A phenylalanine set in a loop rich in aspartate and glutamate is the most distinctive residue of this site on the target, a Knr4/Smi1-like domain-containing protein from Thermoactinomycetaceae.

Target sequence: MNDFSFLKKYVLPSEHVEAPPGQKHVFYPLNKREVEEAEQRLNRTFPKELREFYFQIGYGFLCNNQVSFTTRIMDLHSIADLILGEDFWEDYDLVDEIAERPHRFPFFELGNDSLIFLDLSQETSAGIHPVDYAGIIIADSIEEFVRKLDARENYYLFIEI

Starting 63-residue minibinder: MSERRRRRVRFTGLSPSEAEELRELLRRNGLEAEVYLQGVRAKLTPEQVERAERLVAEFKRSR

Predicted structure:
Amino acid sequence: MNDFSFLKKYVLPSEHVEAPPGQKHVFYPLNKREVEEAEQRLNRTFPKELREFYFQIGYGFLCNNQVSFTTRIMDLHSIADLILGEDFWEDYDLVDEIAERPHRFPFFELGNDSLIFLDLSQETSAGIHPVDYAGIIIADSIEEFVRKLDARENYYLFIEI
Amino acid sequence: MSERRRRRVRFTGLSPSEAEELRELLRRNGLEAEVYLQGVRAKLTPEQVERAERLVAEFKRSR
């Protein structure tokens, strides 16, 4: 069972509520229907741990301190647009690759067209998949990934190969 | 050649009203953007990103 409870203090009641000044992370809750509607649009279910993150926390921004780029767990509309190659993402150069490689599941946006994926071709434990950045496994689960980011922003830039 | 390709950027940490103000500031400076979530998002060339970053930094300092 994934435990994301350490992030609950950063969840705002809705997108219309202004985050407290200096808040490290900012999340917005999702309900079950919203998640299921996105899965219907994609004609597939979200990976187990990502689905749990959406149910327990929602979507939003981790380490929200950069001016030009914001690291985030993608909202449902954006992730569906990305995977389907639509709207804001229609001209993204990896759209065809993402569609052809369903085992690489995008879930985290770094900005500057960089994404982090779950590698569904591997399991680190039952139903849990490693987190892949630029071909390197940077965490054994989404839970580990977000705990590492909480402890050190940009930790993924400093992983020894 | 692909150096001039537009990239997806976000500027966040803004109230809804601040996001609208920033979008207008960027538009007046020839930088197309849209309000999305708690900020703005845009597709900008690397040169445009540098201009946008300076405008956003000044915008945040002045609030």

In the starting complex, that phenylalanine, target F88, meets binder R8, R41 and K43. The binder's first strand also runs past target F61, S68, F69, R72, N112 and D113. All structures are computed, and each effect described here is a model's assessment of the interface rather than a measurement.

## Mutant 1: L37N and R41M

Binder L37, in a loop, rests against target Y59, and binder R41, in the third strand, lies on target F88. With both replaced, the design ranks far worse, and the start remains the running best. The model cannot place the mutant reliably. Losing either a nonpolar contact or a positive charge beside the acidic loop could be responsible.

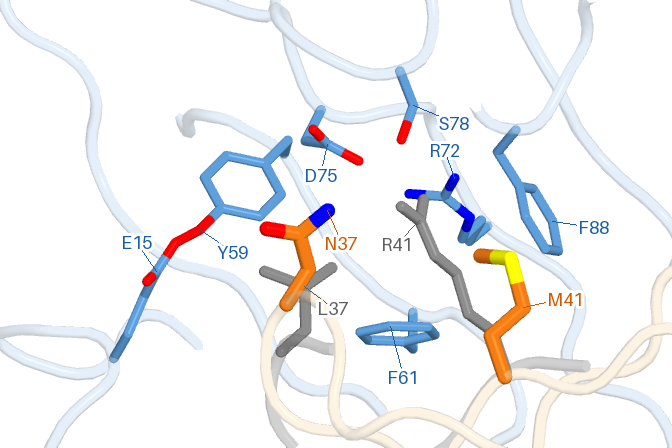
L37N and R41M overlaid on the earlier pose near target Y59, D75 and F88, with old side chains gray, new ones orange and target residues blue. In every panel, a dashed line is a polar contact in that particular model; the text follows the consensus of the predictions, so the two can differ.

## Mutant 2: F11P

Proline replaces binder F11, a first-strand residue that contacts target S68. Predicted binding is greatly reduced, and the substitution is dropped. No dependable complex emerges. Proline removes both the aromatic ring and the backbone NH, and probably distorts a strand that lies directly against the target.

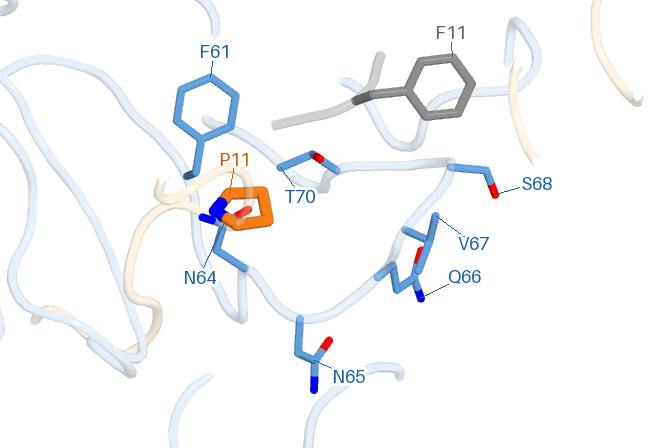
F11P overlaid on the earlier pose near target V67, S68 and T70.

## Mutant 3: R7Q and E34L

Binder R7, in the first strand, hydrogen-bonds to target N112 and contacts target D113, while binder E34, in the second, only grazes target F88. The pair of substitutions is expected to reduce affinity sharply and is not kept. The mutant's placement is uncertain. R7 has more contacts to lose, but its effect cannot be separated from that of E34L.

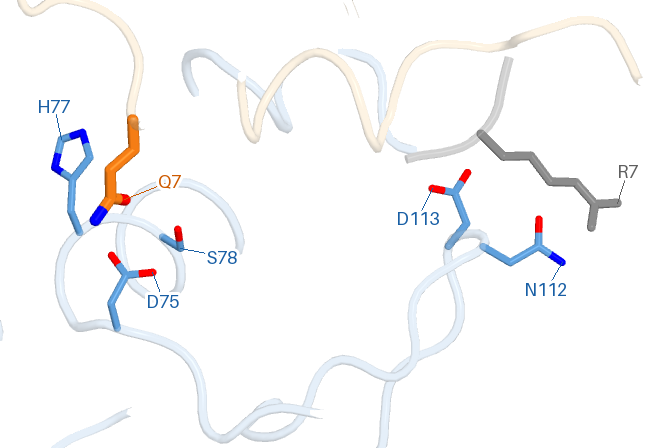
R7Q overlaid on the earlier pose near target N112 and D113.

## Mutant 4: A42K and K43N

In the binder's third strand, A42 lies at the fringe of target F88. Binder K43 contacts that residue, hydrogen-bonds to its backbone and forms a salt bridge with target D91. By the model, this mutant is far less likely to bind, so the start is retained. No reliable pose is available, but asparagine presumably forfeits the salt bridge, and lysine may be too large for position 42.

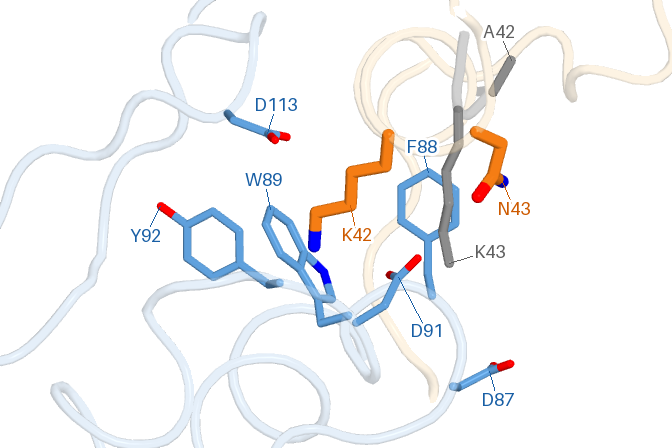
A42K and K43N overlaid on the earlier pose near target F88 and D91.

## Mutant 5: R10M and K60R

Binder R10, in the first strand, forms a salt bridge with target E109 but also presses against the like-charged target R72. Binder K60, in the second helix, brushes target Q66. Predicted binding is improved, and both substitutions enter the running best. M10 now lies against target F61, whereas R60 has no persistent partner. Exchanging charge repulsion for a nonpolar contact plausibly outweighs the lost salt bridge, although R10M is not tested alone.

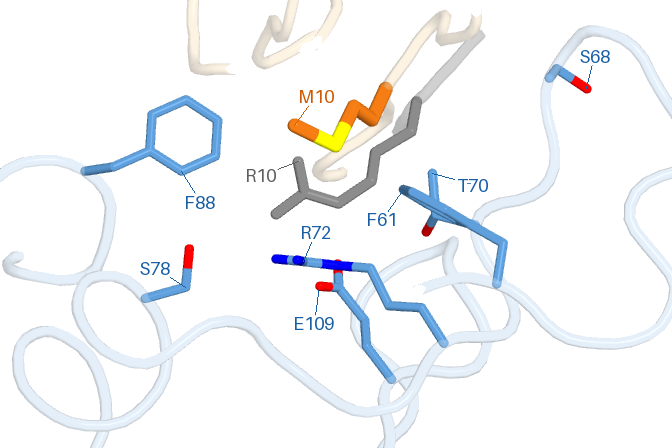
R10M beside target F61, R72 and E109.

## Mutant 6: K43V and V56I

These substitutions replace binder K43, with its bonds to target F88 and D91, and binder V56, which touches target V67 from the second helix. The mutant ranks far worse and is discarded. V43 still meets target F88 but makes neither the hydrogen bond nor the salt bridge, and I56 has no stable contact. Binder R7 and F11 also lose their contacts with target N112 and V67, respectively. Either substitution could account for the decline.

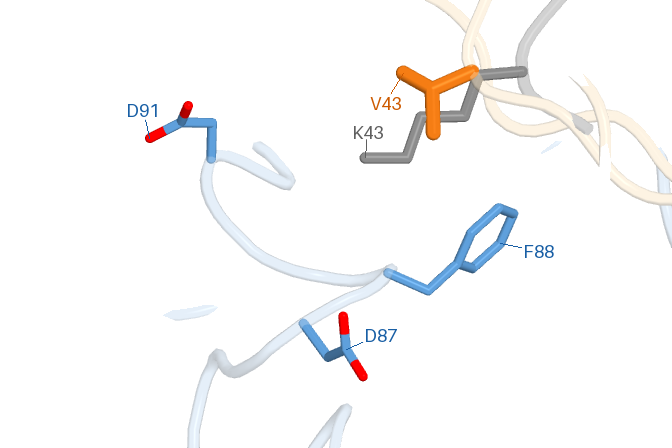
K43V beside target D87, F88 and D91.

## Mutant 7: R7L

Leucine replaces binder R7, which leans on target N112 in the running best. Predicted binding is essentially unchanged, and arginine stays. L7 contacts target D113 instead, suggesting that this position does not require a positive charge.

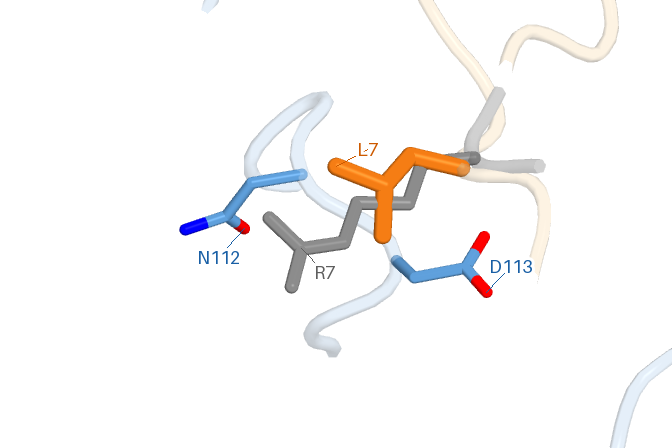
R7L beside target N112 and D113.

## Mutant 8: L37V and Q38S

Two binder loop residues are shortened: L37, which contacts target Y59 and D75, and Q38, which contacts target Y28. The mutant is less likely to bind, by the model, and is set aside. V37 now meets target E15, which S38 scarcely reaches. The shorter side chains probably cannot span the distance to the two target tyrosines.

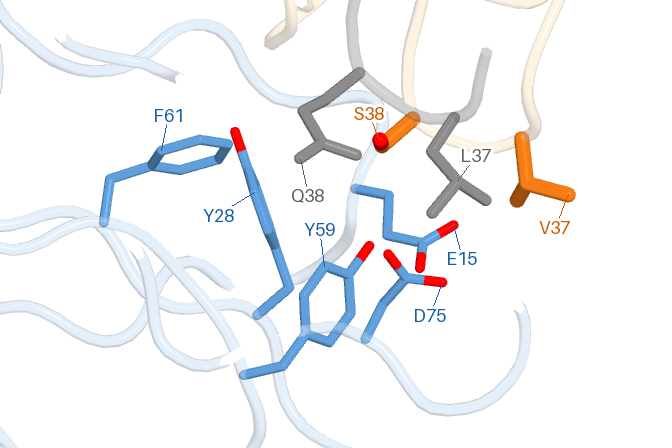
L37V and Q38S among target E15, Y28, Y59 and D75.

## Mutant 9: F11Y

A hydroxyl is added to binder F11, whose ring now lies against target V67 and S68. The substitution is expected to enhance affinity and joins the running best. Y11 keeps the same partners, and binder S15 gains a contact with target E18. No hydrogen bond from the hydroxyl appears, so the local contacts do not explain the gain.

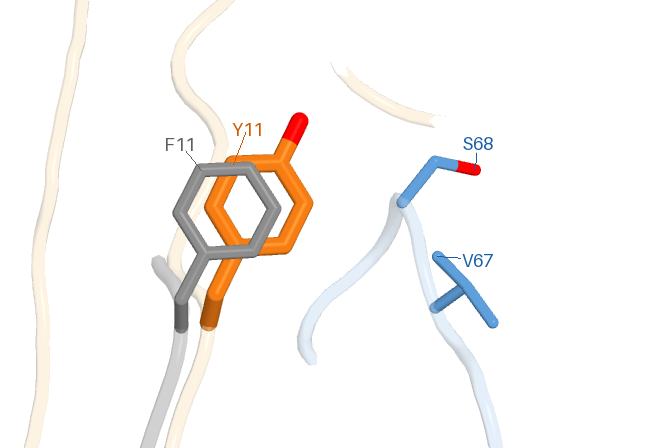
F11Y beside target V67 and S68.

## Mutant 10: T12A

Binder T12, in the loop after the first strand, touches target F61. With alanine there, the design ranks better and becomes the running best. A12 contacts both F61 and F69 of the target. Binder R60 gains a hydrogen bond to the backbone of target V67, while the backbone of binder M10 loses one to target T70. The smaller residue may let the loop settle differently against the aromatic pair.

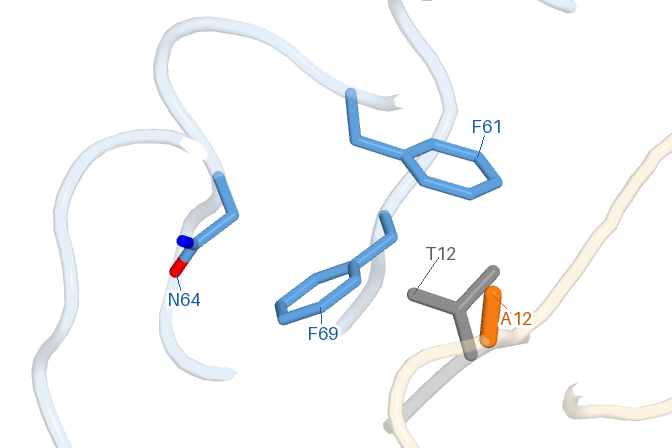
T12A beside target F61, N64 and F69.

## Mutant 11: R60S

Serine replaces binder R60, which contacts target V67 and hydrogen-bonds to the backbone of target Q66 and V67. Predicted binding is improved, and S60 is carried forward. The serine hardly reaches target V67, and the binder shifts. Binder R8 now pairs backbone to backbone with target D113 instead of N112, and binder M10 does so with target T70. The R8 salt bridge to target D113 and the R7 contact with target N112 are lost. Releasing the helix contact may allow the first strand to align more favorably.

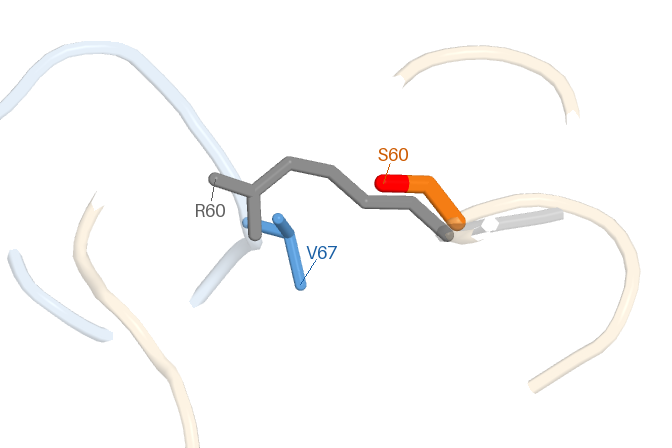
R60S near target V67, with the previous binder overlaid on the new pose.

## Mutant 12: Y11F and A12T

Both binder positions return to their starting residues. Y11 contacts target S68 and F69, while A12 contacts target F61 and T70 and shares a backbone hydrogen bond with target S68. The double reversion ranks better and becomes the running best. All these contacts persist, and T12 adds hydrogen bonds to target N64 and T70. The shifted pose may suit the threonine hydroxyl, which would explain the reversed preference, but Y11F could also contribute.

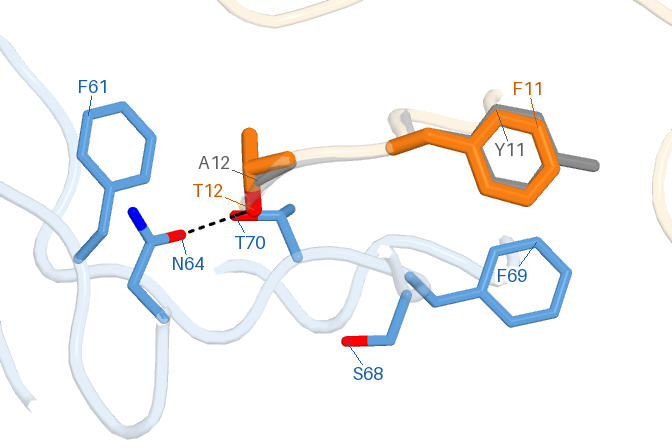
Y11F and A12T among target F61, N64, S68, F69 and T70.

## Mutant 13: S15N

Binder S15, a loop residue in marginal contact with target E18, becomes asparagine. The mutant ranks about level with the running best, which keeps serine. N15 makes fuller contact with target E18, apparently to little benefit.

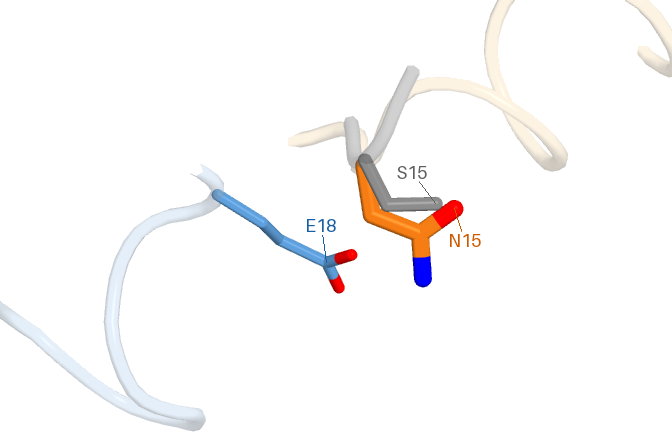
S15N beside target E18.

## Mutant 14: R41E

This substitution reverses the charge of binder R41, which lies on target F88. A large reduction in affinity is expected, and arginine is retained. E41 still touches target F88, but binder R8 loses its hydrogen bonds to the backbone of target F88 and E90 and now sits by target R72 and E109. A new salt bridge from binder R4 to target D93 does not compensate. Repulsion from target D87, E90 and D91 is a likely cause.

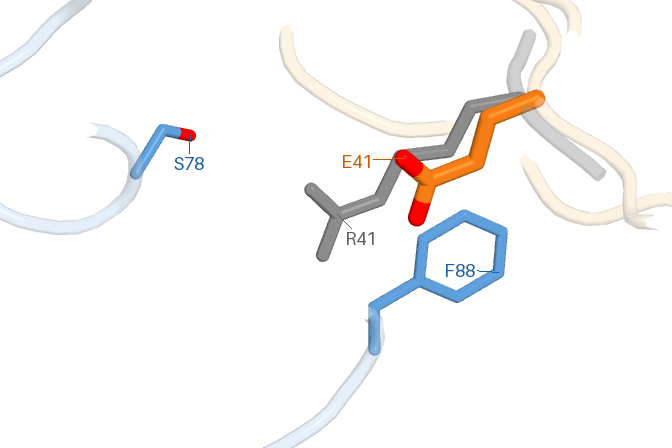
R41E near target S78 and F88.

## Mutant 15: R8W

Tryptophan replaces binder R8, which nestles against target F88, W89 and Y92 and hydrogen-bonds to the backbone of target F88 and E90. Predicted binding is about the same, so R8 stays. W8 preserves the aromatic contacts, the bond to target F88 and the backbone pairing with target D113. It loses the bond to target E90 but touches target D91. Size and a hydrogen-bond donor may matter more here than charge.

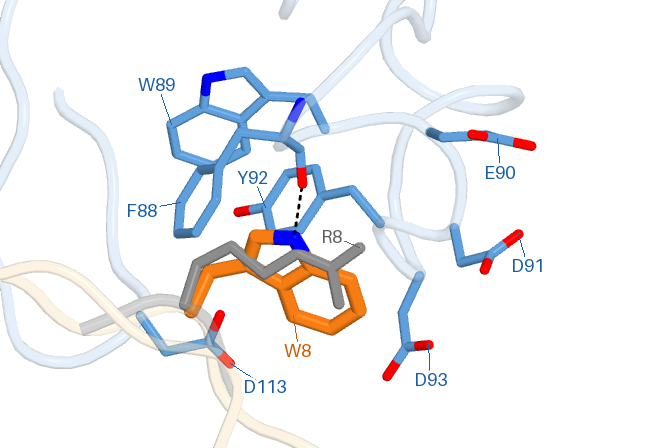
R8W among target F88, W89, D91, Y92 and D113.

## Mutant 16: R5L and M10R

Binder R5, in a loop, only skims target D93. Binder M10 contacts target F61, T70 and R72 and pairs with the backbone of target T70 and G111. The model finds the mutant far less likely to bind, and neither substitution is kept. L5 makes no lasting contact. R10 regains the salt bridge to target E109, but again sits close to target R72 and loses the backbone pairing, as does binder T12 with target S68. Together with mutant 5, this suggests a preference for methionine, though both comparisons include a second substitution.

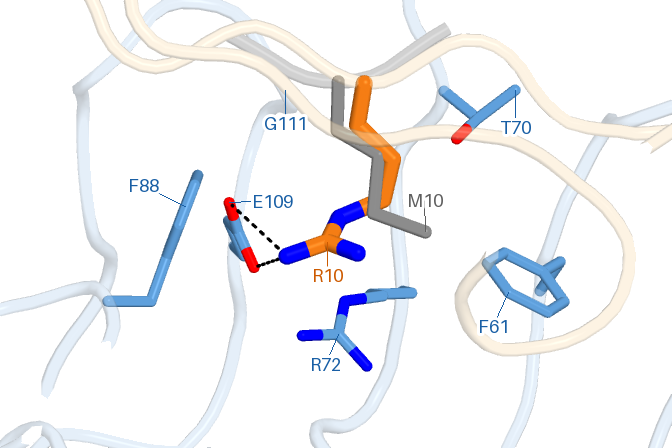
M10R among target F61, T70, R72, E109 and G111.

## Mutant 17: A42E

Glutamate replaces binder A42, which has only a glancing contact with target F88. The design ranks far worse, leaving the running best as it is. The model finds no trustworthy placement. Since the mutant containing A42K also fares badly, this position may tolerate neither a long positive nor a long negative side chain.

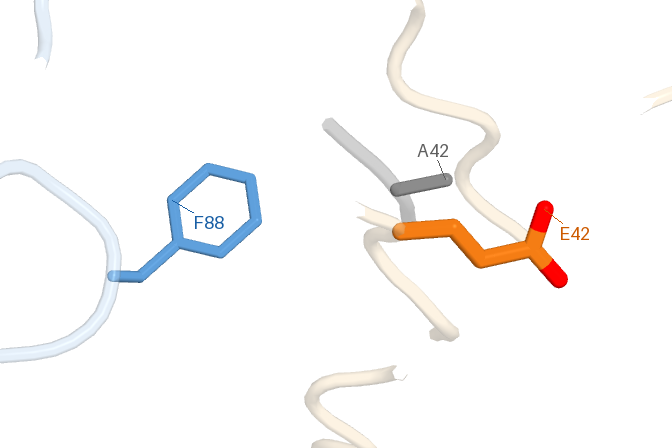
A42E overlaid on the earlier pose near target F88.

## Mutant 18: T12L and Y36Q

Binder T12 contacts target F61 and hydrogen-bonds to target N64 and T70, while binder Y36, in the second strand, hydrogen-bonds to target D75 and S78. Replacing both greatly reduces predicted binding, and the mutant is not adopted. Its pose is unresolved. Leucine lacks the threonine hydroxyl and glutamine lacks the tyrosine's ring and reach, so either may be at fault.

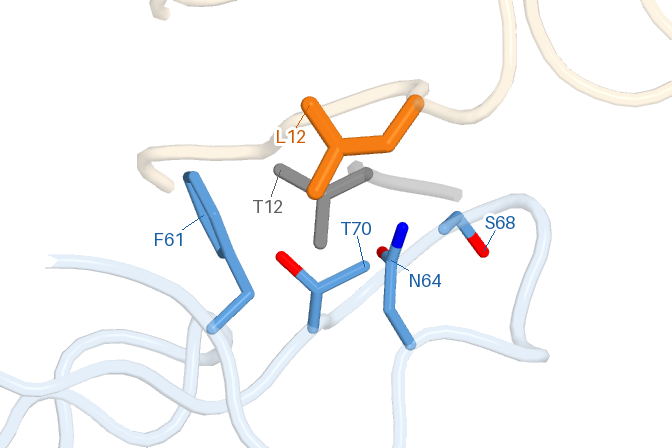
T12L overlaid on the earlier pose near target F61, N64, S68 and T70.

## The final design and the preferences of the site

The overall best design is mutant 12: MSERRRRRVMFTGLSPSEAEELRELLRRNGLEAEVYLQGVRAKLTPEQVERAERLVAEFSRSR

It differs from the start only by R10M and K60S, yet ranks far better, and its interface is predicted with confidence.

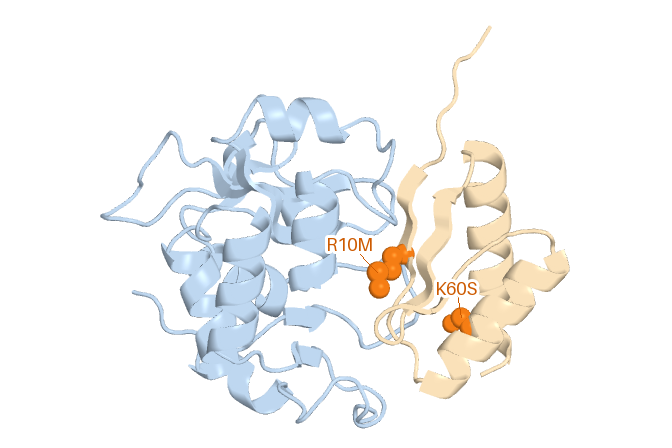
The final complex, with the target pale blue, the binder pale orange and the side chains changed by R10M and K60S as orange spheres.

The predictions favor a binder whose first strand and following loop form backbone hydrogen bonds from positions 8, 10 and 12 to target D113, G111, T70 and S68. Position 8 suits a large hydrogen-bond donor, arginine or tryptophan, against target F88, W89 and Y92. Position 10 appears to prefer uncharged methionine beside target F61 and R72. Position 11 suits an aromatic ring and position 12 a small residue, with the exact choices apparently depending on the pose. In the second helix, serine is favored over arginine at position 60, while positions 7 and 15 tolerate leucine and asparagine, respectively.

Near the target's acidic loop, the predictions favor binder R41 and a small residue at position 42. Retaining binder Y36, L37, Q38 and K43 is also favored, although that evidence comes only from paired substitutions. The predictions disfavor proline at position 11, glutamate at 41 or 42, and probably an arginine at 10 that faces target R72.